# Reshaping a Nanobody's Grip on a Ubiquitin-like Domain

The target is a ubiquitin-like domain-containing protein from Actinopterygii, the ray-finned fishes.

Target sequence: MNKSGSDSRTLVSHGLQHGSQVMVLITQAQPFQVFLKNDKGQVHTYDVTREETVSSFKQKVFNKERVPLSQQRLIYNGRQMEDGGTLSQYNVGPESTIFLELRLRGG

Starting nanobody, numbered sequentially along the chain shown: QVQLQESGGGLVQPGGSLRLSCAASGDISSFPLLGWYRQSPGKQRELVATITIEGSTYHVYSVKGRFTISRENAKNAWYLQMNSLKPEDTGVYYCHAVDRLLERSWGQGTQVTVSS

The two are predicted to dock like this:
């Protein structure tokens, strides 16, 4: 066995053989900060990535602000963000402001 | 509206250190985000580092491990400690602040030049 992972993976975890491909993945996943303005008018910051899903972001909001995911309505640029989308699909970028509204059950 | 003034820039040899300071004209203790940006010759202004009201920090990959942002609310100031400087760190460095109303303020910039 004289080929140990260079061609099939193109990822070199610890050597130069895979370093360039690992760097590409890291660059694509580089985090940036956004603002969330919650329903009480408070602003909190969150570290996110472009490929992060809206549902993943909602989990971060729950972890910091304790708003259950089922109650979170996230608004960016006047549009509600759906759980299955990614932040990049809504053009969320560095220092974007996302608004949190509380989802209420009917009456 | 807060006014910001950078200091601490200058000429330094590769491998050297500089400490940038940003002084604000008013209280920053409630500001959710403070930061530093830089603009290298021929390039767009880019983020370098940020620090939140809780003290959490973010540093871009190219400076991680070499630069450290810190915040001193009592002095209305924040800092960028820049170690192991490289020629590619050359540029104009701007402090940046976002207040609780999400209004942004920028400093005038300070030149950092890393060359032998």
């Amino acid at each position: 066995m004289n080929k140990s992972g260079s061609d099939s993976r193109t990822l070199v975890s610890h050597g130069l053989q895979h370093g360039s491909q690992v760097m590409v993945l890291i660059t694509q996943a580089q985090p940036f900060q956004v603002f969330l303005k919650n329903d009480k008018g408070q602003v909190h910051t969150y570290d996110v990535t472009r490929e992060e899903t809206v549902s993943s972001f909602k989990q971060k909001v729950f972890n910091k602000e304790r708003v259950p995911l089922s109650q979170q309505r996230l608004i960016y640029n006047g549009r509600q963000m759906e759980d299955g989308g990614t932040l990049s699909q809504y053009n969320v970028g560095p220092e974007s402001t996302i608004f949190l509204e509380l989802r209420l059950r009917g009456g | 509206q807060v006014q910001l003034q950078e200091s601490g820039g200058g000429l330094v040899q590769p491998g050297g250190s500089l400490r940038l300071s940003c002084a604000a004209s008013g209280d920053i203790s409630s500001f959710p985000l403070l930061g530093w940006y830089r603009q290298s010759p021929g390039k767009q202004r880019e983020l370098v580092a940020t620090i939140t009201i809780e003290g959490s920090t973010y540093h871009v990959y190219s400076v991680k491990g070499r630069f450290t942002i810190s915040r001193e609310n009592a002095k209305n100031a924040w800092y960028l400690q820049m170690n192991s400087l490289k020629p590619e760190d050359t540029g104009v460095y701007y402090c940046h602040a976002v207040d609780r109303l999400l209004e942004r303020s920028w400093g005038q910039g300070t030149q950092v030049t890393v060359s032998s």

Every structure and every binding outcome described here is computed, not measured, and any of them may be mistaken.

## CDR3 and CDR1 on the strand face

The first mutant carries asparagine in place of Arg100. This CDR3 arginine of the binder comes near the target's Val43 without making a firm contact. In this computational screen, the edit is predicted to leave binding about unchanged, so the starting design remains the running best. Asn100 sits in the same loose proximity to Val43. Swapping a long, charged side chain for a short, neutral one probably matters little where so little is touched.

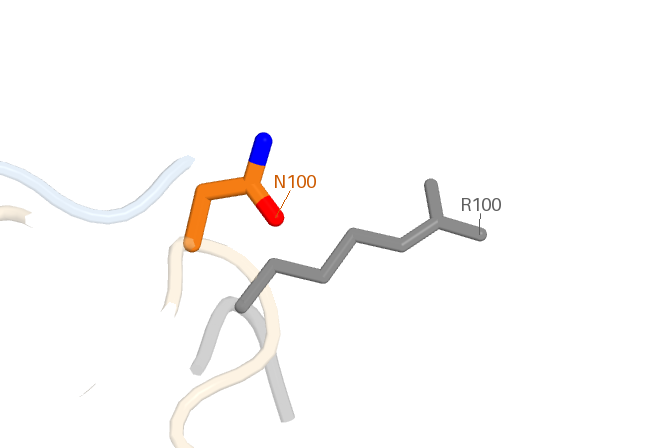
Asparagine in place of binder Arg100, with the old side chain in gray and the new one in orange; no target residue (blue) lies close enough to be drawn. Each close-up shows one of several predicted models, with close polar atoms joined by dashes; the text goes by what most predictions agree on, which may be fewer bonds.

The next mutant has methionine in place of Leu33. In CDR1, Leu33 rests against the target's Gln33, Phe35 and Glu95. Methionine at 33: a better binder, by prediction, and the new running best. Met33 keeps all three contacts. Elsewhere, the backbone of binder Thr57 gains a hydrogen bond to Gln33, and Tyr58 trades Pro31 for Pro94, while Arg104 gives up a hydrogen bond to the backbone of Glu95. Methionine is as greasy as leucine but more flexible, which may let the neighbouring loops settle better.

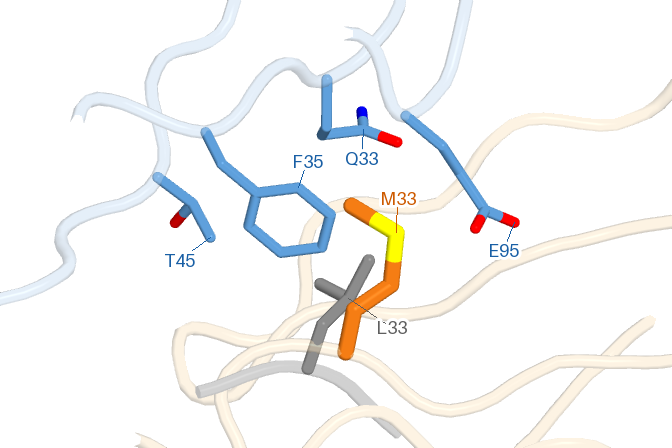
Methionine in place of binder Leu33, near target Gln33, Phe35, Thr45 and Glu95.

Now tyrosine in place of Leu102. This CDR3 leucine lies against Phe35 and Val43 on the target's strands. The edit probably impairs binding, and by a large margin; Leu102 stays. The model finds no pose it can trust, so there are no new contacts to read. Tyrosine is bulkier than leucine and carries a polar hydroxyl, and either could be unwelcome at this greasy spot.

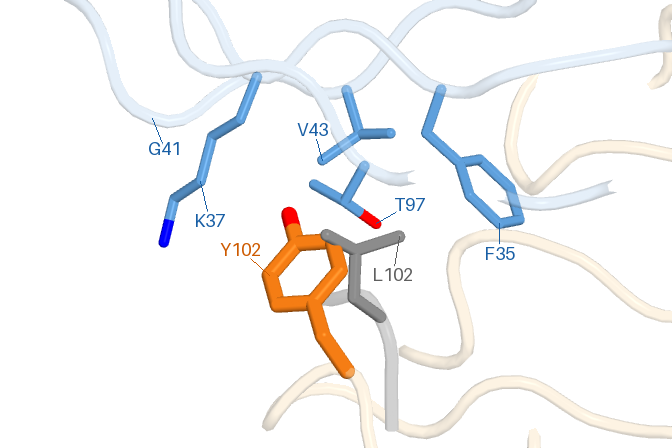
Tyrosine in place of binder Leu102, near target Phe35, Lys37, Val43 and Thr97.

## The CDR2 stretch

This mutant makes two edits in CDR2: valine in place of Thr52, and tryptophan in place of Tyr58. Thr52 touches the target's Gln33 and Thr45; Tyr58 lies across Gln30, Phe32 and Pro94. In this computational screen, the pair is predicted to weaken binding, and the running best is kept. Val52 holds both of its contacts. Trp58 still meets Phe32 and Pro94 but no longer Gln30, and the backbone hydrogen bond from Thr57 to Gln33 disappears. The larger ring may fit less neatly, though the two edits cannot be judged separately.

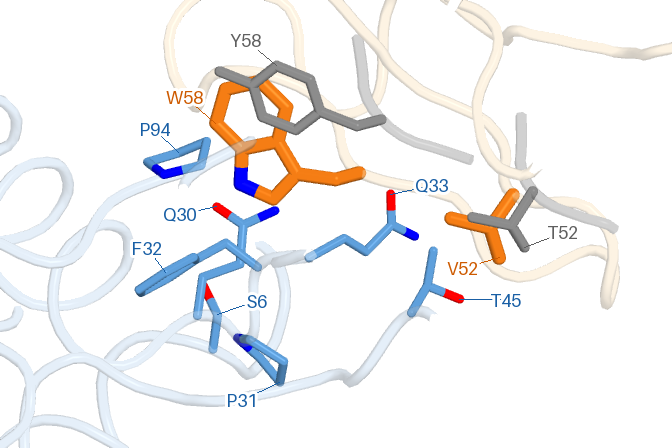
Tryptophan in place of binder Tyr58 and valine in place of Thr52, near target Gln30, Phe32, Gln33, Thr45 and Pro94.

Next comes valine in place of Glu54. This CDR2 glutamate forms a salt bridge with Lys64, on a helix of the target. Valine at 54: a much worse binder, by prediction, so Glu54 is retained. The predicted complex is too uncertain to show what Val54 touches. The likely reason is charge: valine has none to offer the lysine.

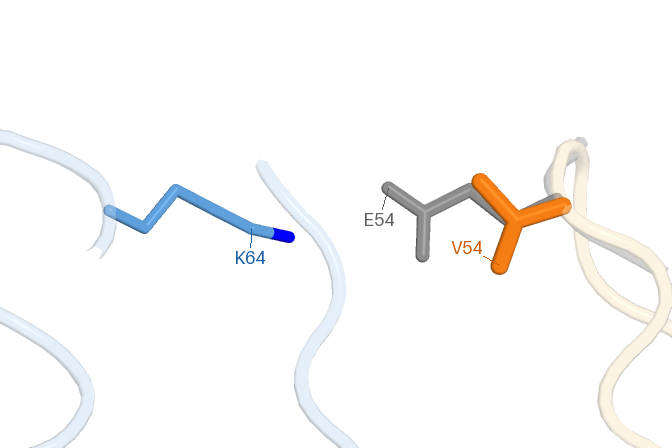
Valine in place of binder Glu54, near target Lys64.

Another double mutant puts tyrosine in place of Ser56 and alanine in place of Tyr58. Ser56 hydrogen-bonds to the target's Asp47, and Tyr58 covers Gln30, Phe32 and Pro94. Together the edits probably impair binding severely, and neither is carried forward. No dependable pose emerges. Alanine is too small to replace the tyrosine's broad ring, and a bulky residue at 56 may crowd the surface, but the shares of blame are unknown.

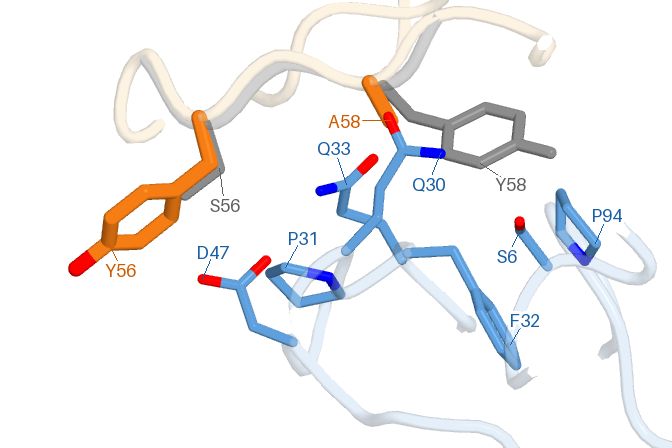
Alanine in place of binder Tyr58 and tyrosine in place of Ser56, laid onto the earlier design's pose near target Gln30, Phe32, Gln33, Asp47 and Pro94.

The following mutant combines phenylalanine in place of His59 with glycine in place of Arg100. His59, at the end of CDR2, hydrogen-bonds to the target's Gln30 through its backbone; Arg100 only hovers near Val43. In this computational screen, the pair is predicted to leave binding about unchanged, and the running best stands. Phe59 keeps the backbone hydrogen bond, Gly100 remains just as loosely placed, and the backbone of Ser56 gains a hydrogen bond to Gln33. A contact made by the backbone can survive a change of side chain, which fits the result at 59.

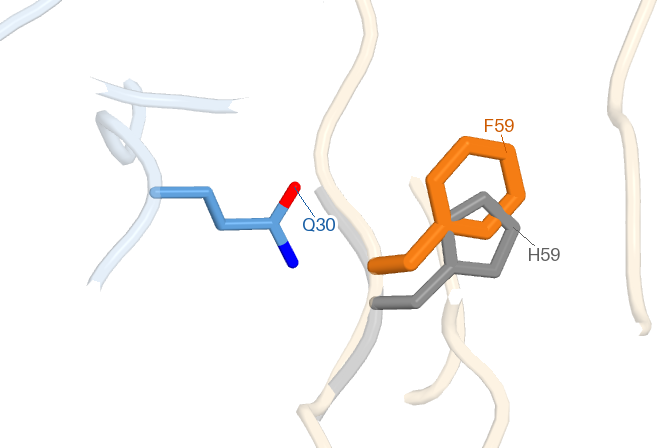
Phenylalanine in place of binder His59, near target Gln30.

Next, alanine in place of Thr57 is paired with asparagine in place of Tyr58. Thr57 offers a backbone hydrogen bond to the target's Gln33, and Tyr58 spans Gln30, Phe32 and Pro94. The pair: a worse binder, by prediction, and it is set aside. Ala57 makes no lasting contact, and Asn58 only grazes Pro31, Gln33 and Asp47. Binder Pro32 does gain a contact with Val43. Asparagine is small and polar, so it probably cannot replace the tyrosine's aromatic coverage, although the change at 57 may contribute too.

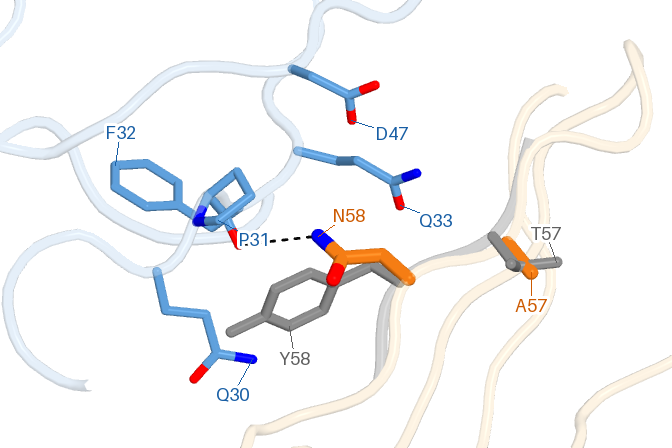
Asparagine in place of binder Tyr58 and alanine in place of Thr57, with the old binder laid onto the new pose near target Gln30, Phe32, Gln33 and Asp47.

This mutant has isoleucine in place of Thr50. Thr50, at the start of CDR2, hydrogen-bonds to the target's Gln33. The edit probably impairs binding by a large margin, and Thr50 remains. The model cannot place the complex reliably. Isoleucine's side chain has no hydrogen-bonding group, so it would leave polar Gln33 without its partner.

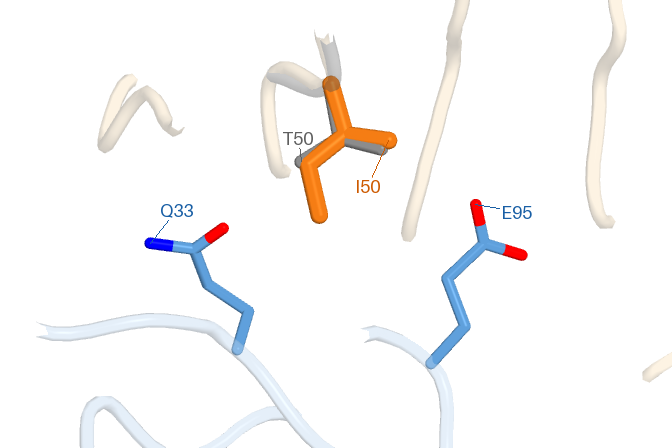
Isoleucine in place of binder Thr50, laid onto the earlier design's pose near target Gln33 and Glu95.

## CDR2 and CDR3 side by side

Here glutamate stands in place of Tyr58 and aspartate in place of Val98. Tyr58 covers Gln30, Phe32 and Pro94, while Val98, in CDR3, lies against the target's Phe35. In this computational screen, the pair is predicted to weaken binding greatly, so both original residues stay. Again there is no trustworthy pose. Both edits put a negative charge where the binder had been meeting greasy target residues, a plausible cause that cannot be divided between them.

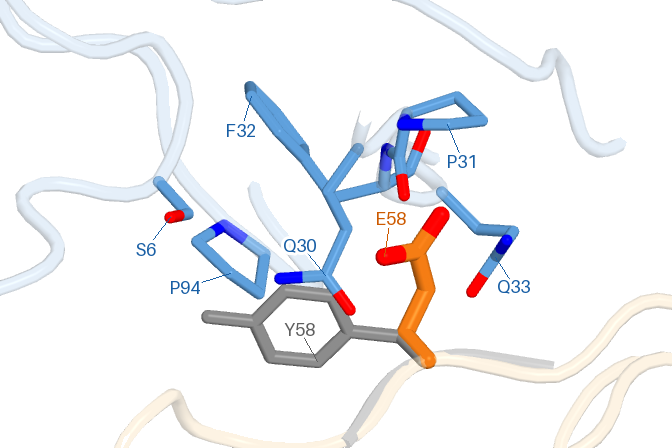
Glutamate in place of binder Tyr58, laid onto the earlier design's pose near target Gln30, Phe32, Gln33 and Pro94.

The next mutant places histidine in place of Thr50 and phenylalanine in place of Thr57. Thr50 hydrogen-bonds to Gln33 through its side chain, Thr57 through its backbone. The pair: a better binder, by prediction, and the new running best. His50 now both hydrogen-bonds to and lies against Gln33 and Glu95. Phe57 merely skims Gln33, without the former backbone bond. Histidine is larger than threonine and still polar, so it can plausibly serve both target residues; what Phe57 adds is unclear.

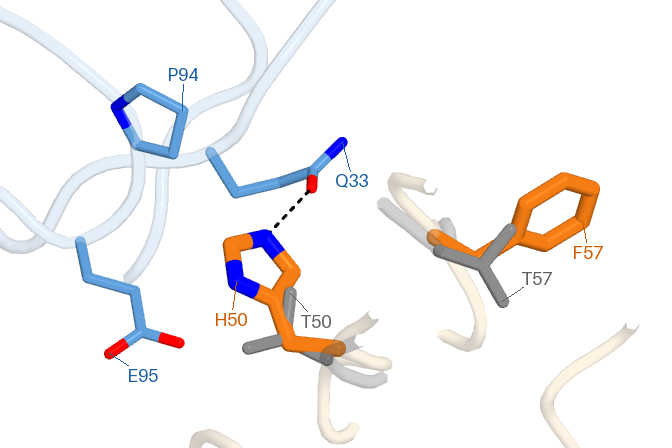
Histidine in place of binder Thr50 and phenylalanine in place of Thr57, near target Gln33, Pro94 and Glu95.

Now glutamine in place of Glu54 joins valine in place of Leu102. In the running best, Glu54 is modelled with a hydrogen bond to the target's Thr45, and Leu102 covers Phe35 and Val43. The pair probably impairs binding badly, and it is not kept. The pose is unreliable. Glutamine lacks glutamate's charge and valine is smaller than leucine; either loss could matter.

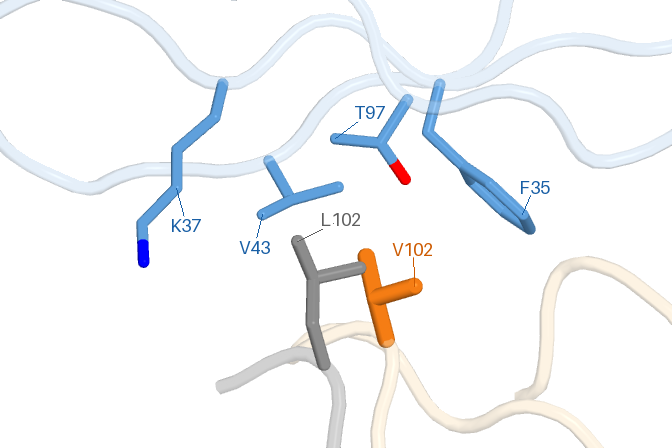
Valine in place of binder Leu102, near target Phe35, Lys37, Val43 and Thr97.

This mutant sets glycine in place of Phe57 and isoleucine in place of Val98. Phe57 has only a fleeting contact with Gln33; Val98 rests on Phe35. In this computational screen, the pair is predicted to weaken binding greatly, and the running best holds. Gly57 and Ile98 keep much the same contacts as before, but Thr52 loses Thr45 and Ser56 loses its packing on Gln33. Glycine's flexibility might loosen CDR2, or the bulkier isoleucine might disturb the fit; the contacts do not decide.

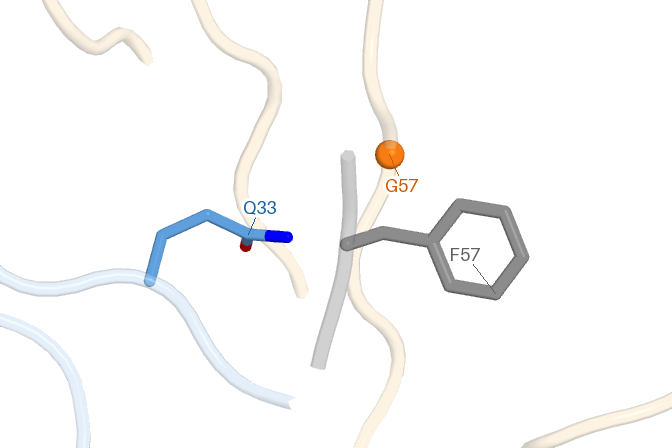
Glycine in place of binder Phe57, near target Gln33.

Position 100 returns with glutamate in place of Arg100, which still has only a marginal contact with Val43. Glutamate at 100: a worse binder, by prediction, so the arginine stays. Glu100 is no closer to Val43, and Arg104 even gains a hydrogen bond to the backbone of Glu95. The contacts therefore do not explain the loss, though reversing the charge is a possible cause.

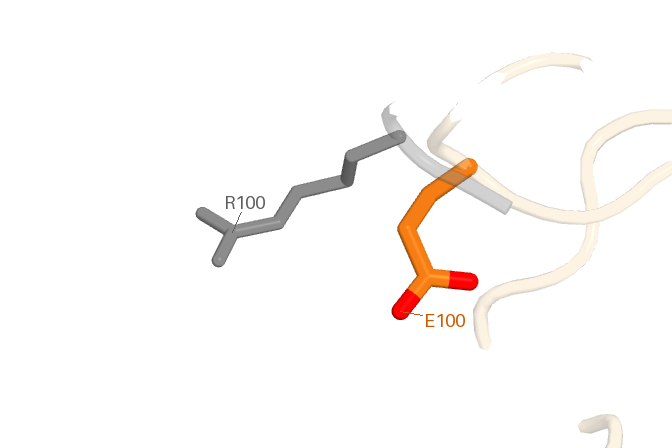
Glutamate in place of binder Arg100, with no target residue close enough to be drawn.

Next is isoleucine in place of Leu102, the CDR3 residue lying against Phe35 and Val43. The edit probably impairs binding by a large margin, and leucine is retained. No pose is secure enough to interpret. Isoleucine is as greasy as leucine and much the same size, but branches differently, so side-chain shape seems to matter here.

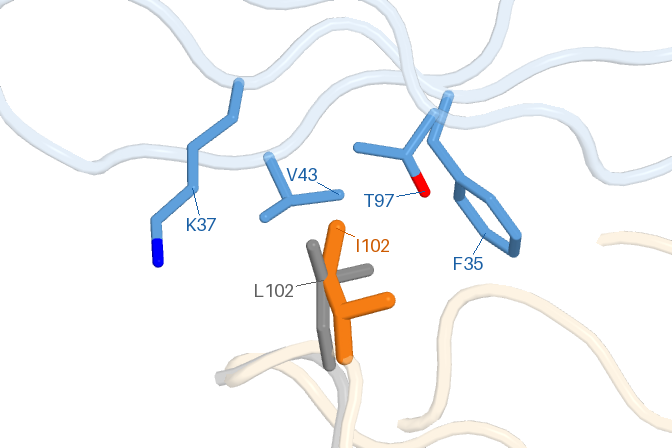
Isoleucine in place of binder Leu102, near target Phe35, Lys37, Val43 and Thr97.

The following mutant has tyrosine in place of Gly55, a CDR2 residue with no lasting contact to the target. In this computational screen, the edit is predicted to strengthen binding, and it becomes the running best. Yet Tyr55 has no steady contact either, and Glu54 loses its hydrogen bond to Thr45. The listed contacts offer no explanation; a steadier loop is only a possibility.

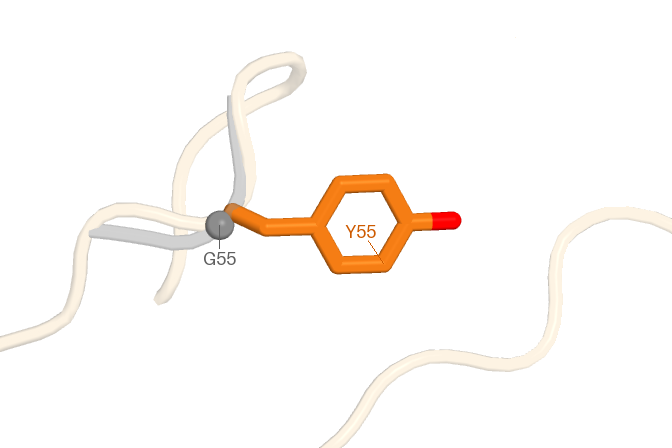
Tyrosine in place of binder Gly55, with no target residue close enough to be drawn.

Then comes aspartate in place of Tyr58, which lies across Gln30, Phe32 and Pro94. Aspartate at 58: a much worse binder, by prediction, and it is not adopted. The complex has no dependable pose. As a lone edit, it ties the loss to position 58 itself: a small, charged side chain probably cannot replace an aromatic ring over Phe32 and Pro94.

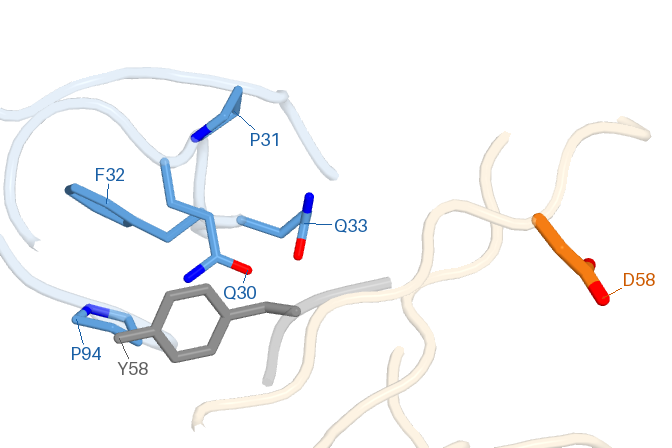
Aspartate in place of binder Tyr58, laid onto the earlier design's pose near target Gln30, Phe32, Gln33 and Pro94.

## The resulting design

The overall best is the mutant with Tyr55, which also carries Met33, His50 and Phe57. It is predicted to bind far better than the starting design, and its modelled interface is confident.

Final nanobody: QVQLQESGGGLVQPGGSLRLSCAASGDISSFPMLGWYRQSPGKQRELVAHITIEYSFYHVYSVKGRFTISRENAKNAWYLQMNSLKPEDTGVYYCHAVDRLLERSWGQGTQVTVSS

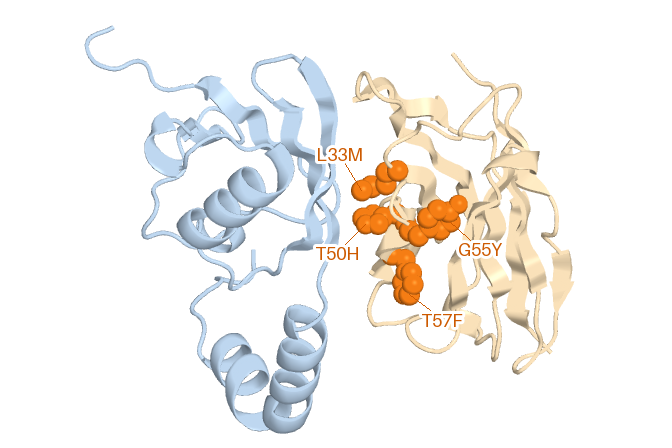
The whole final complex, with the target in pale blue, the binder in pale orange, and the side chains that differ from the start as orange spheres.

## What this target wants from a binder

The predictions favor a greasy core against the target's Phe35 and Val43. Leucine suits binder position 102: tyrosine and isoleucine each fail there alone, and valine fails alongside another edit. Methionine is preferred to leucine at 33. Valine at 98 is worth keeping, although its replacements were tried only in pairs.

Around that core, polar partners count. Position 50 needs a side chain that can hydrogen-bond to Gln33; histidine also reaches Glu95, though its gain came together with Phe57. Glutamate at 54 suits Lys64, and losing its charge is best avoided. Tyr37 and Arg104 both engage Glu95 in the final model, but neither was varied.

Position 58 favors tyrosine over Gln30, Phe32 and Pro94. Aspartate is strongly disfavored on its own, and tryptophan, alanine, asparagine and glutamate all appear in losing pairs. Position 100 tolerates neutral replacements but not glutamate. Finally, tyrosine at 55 helps without a visible contact, a reminder that a list of contacts does not capture everything the predictions reward.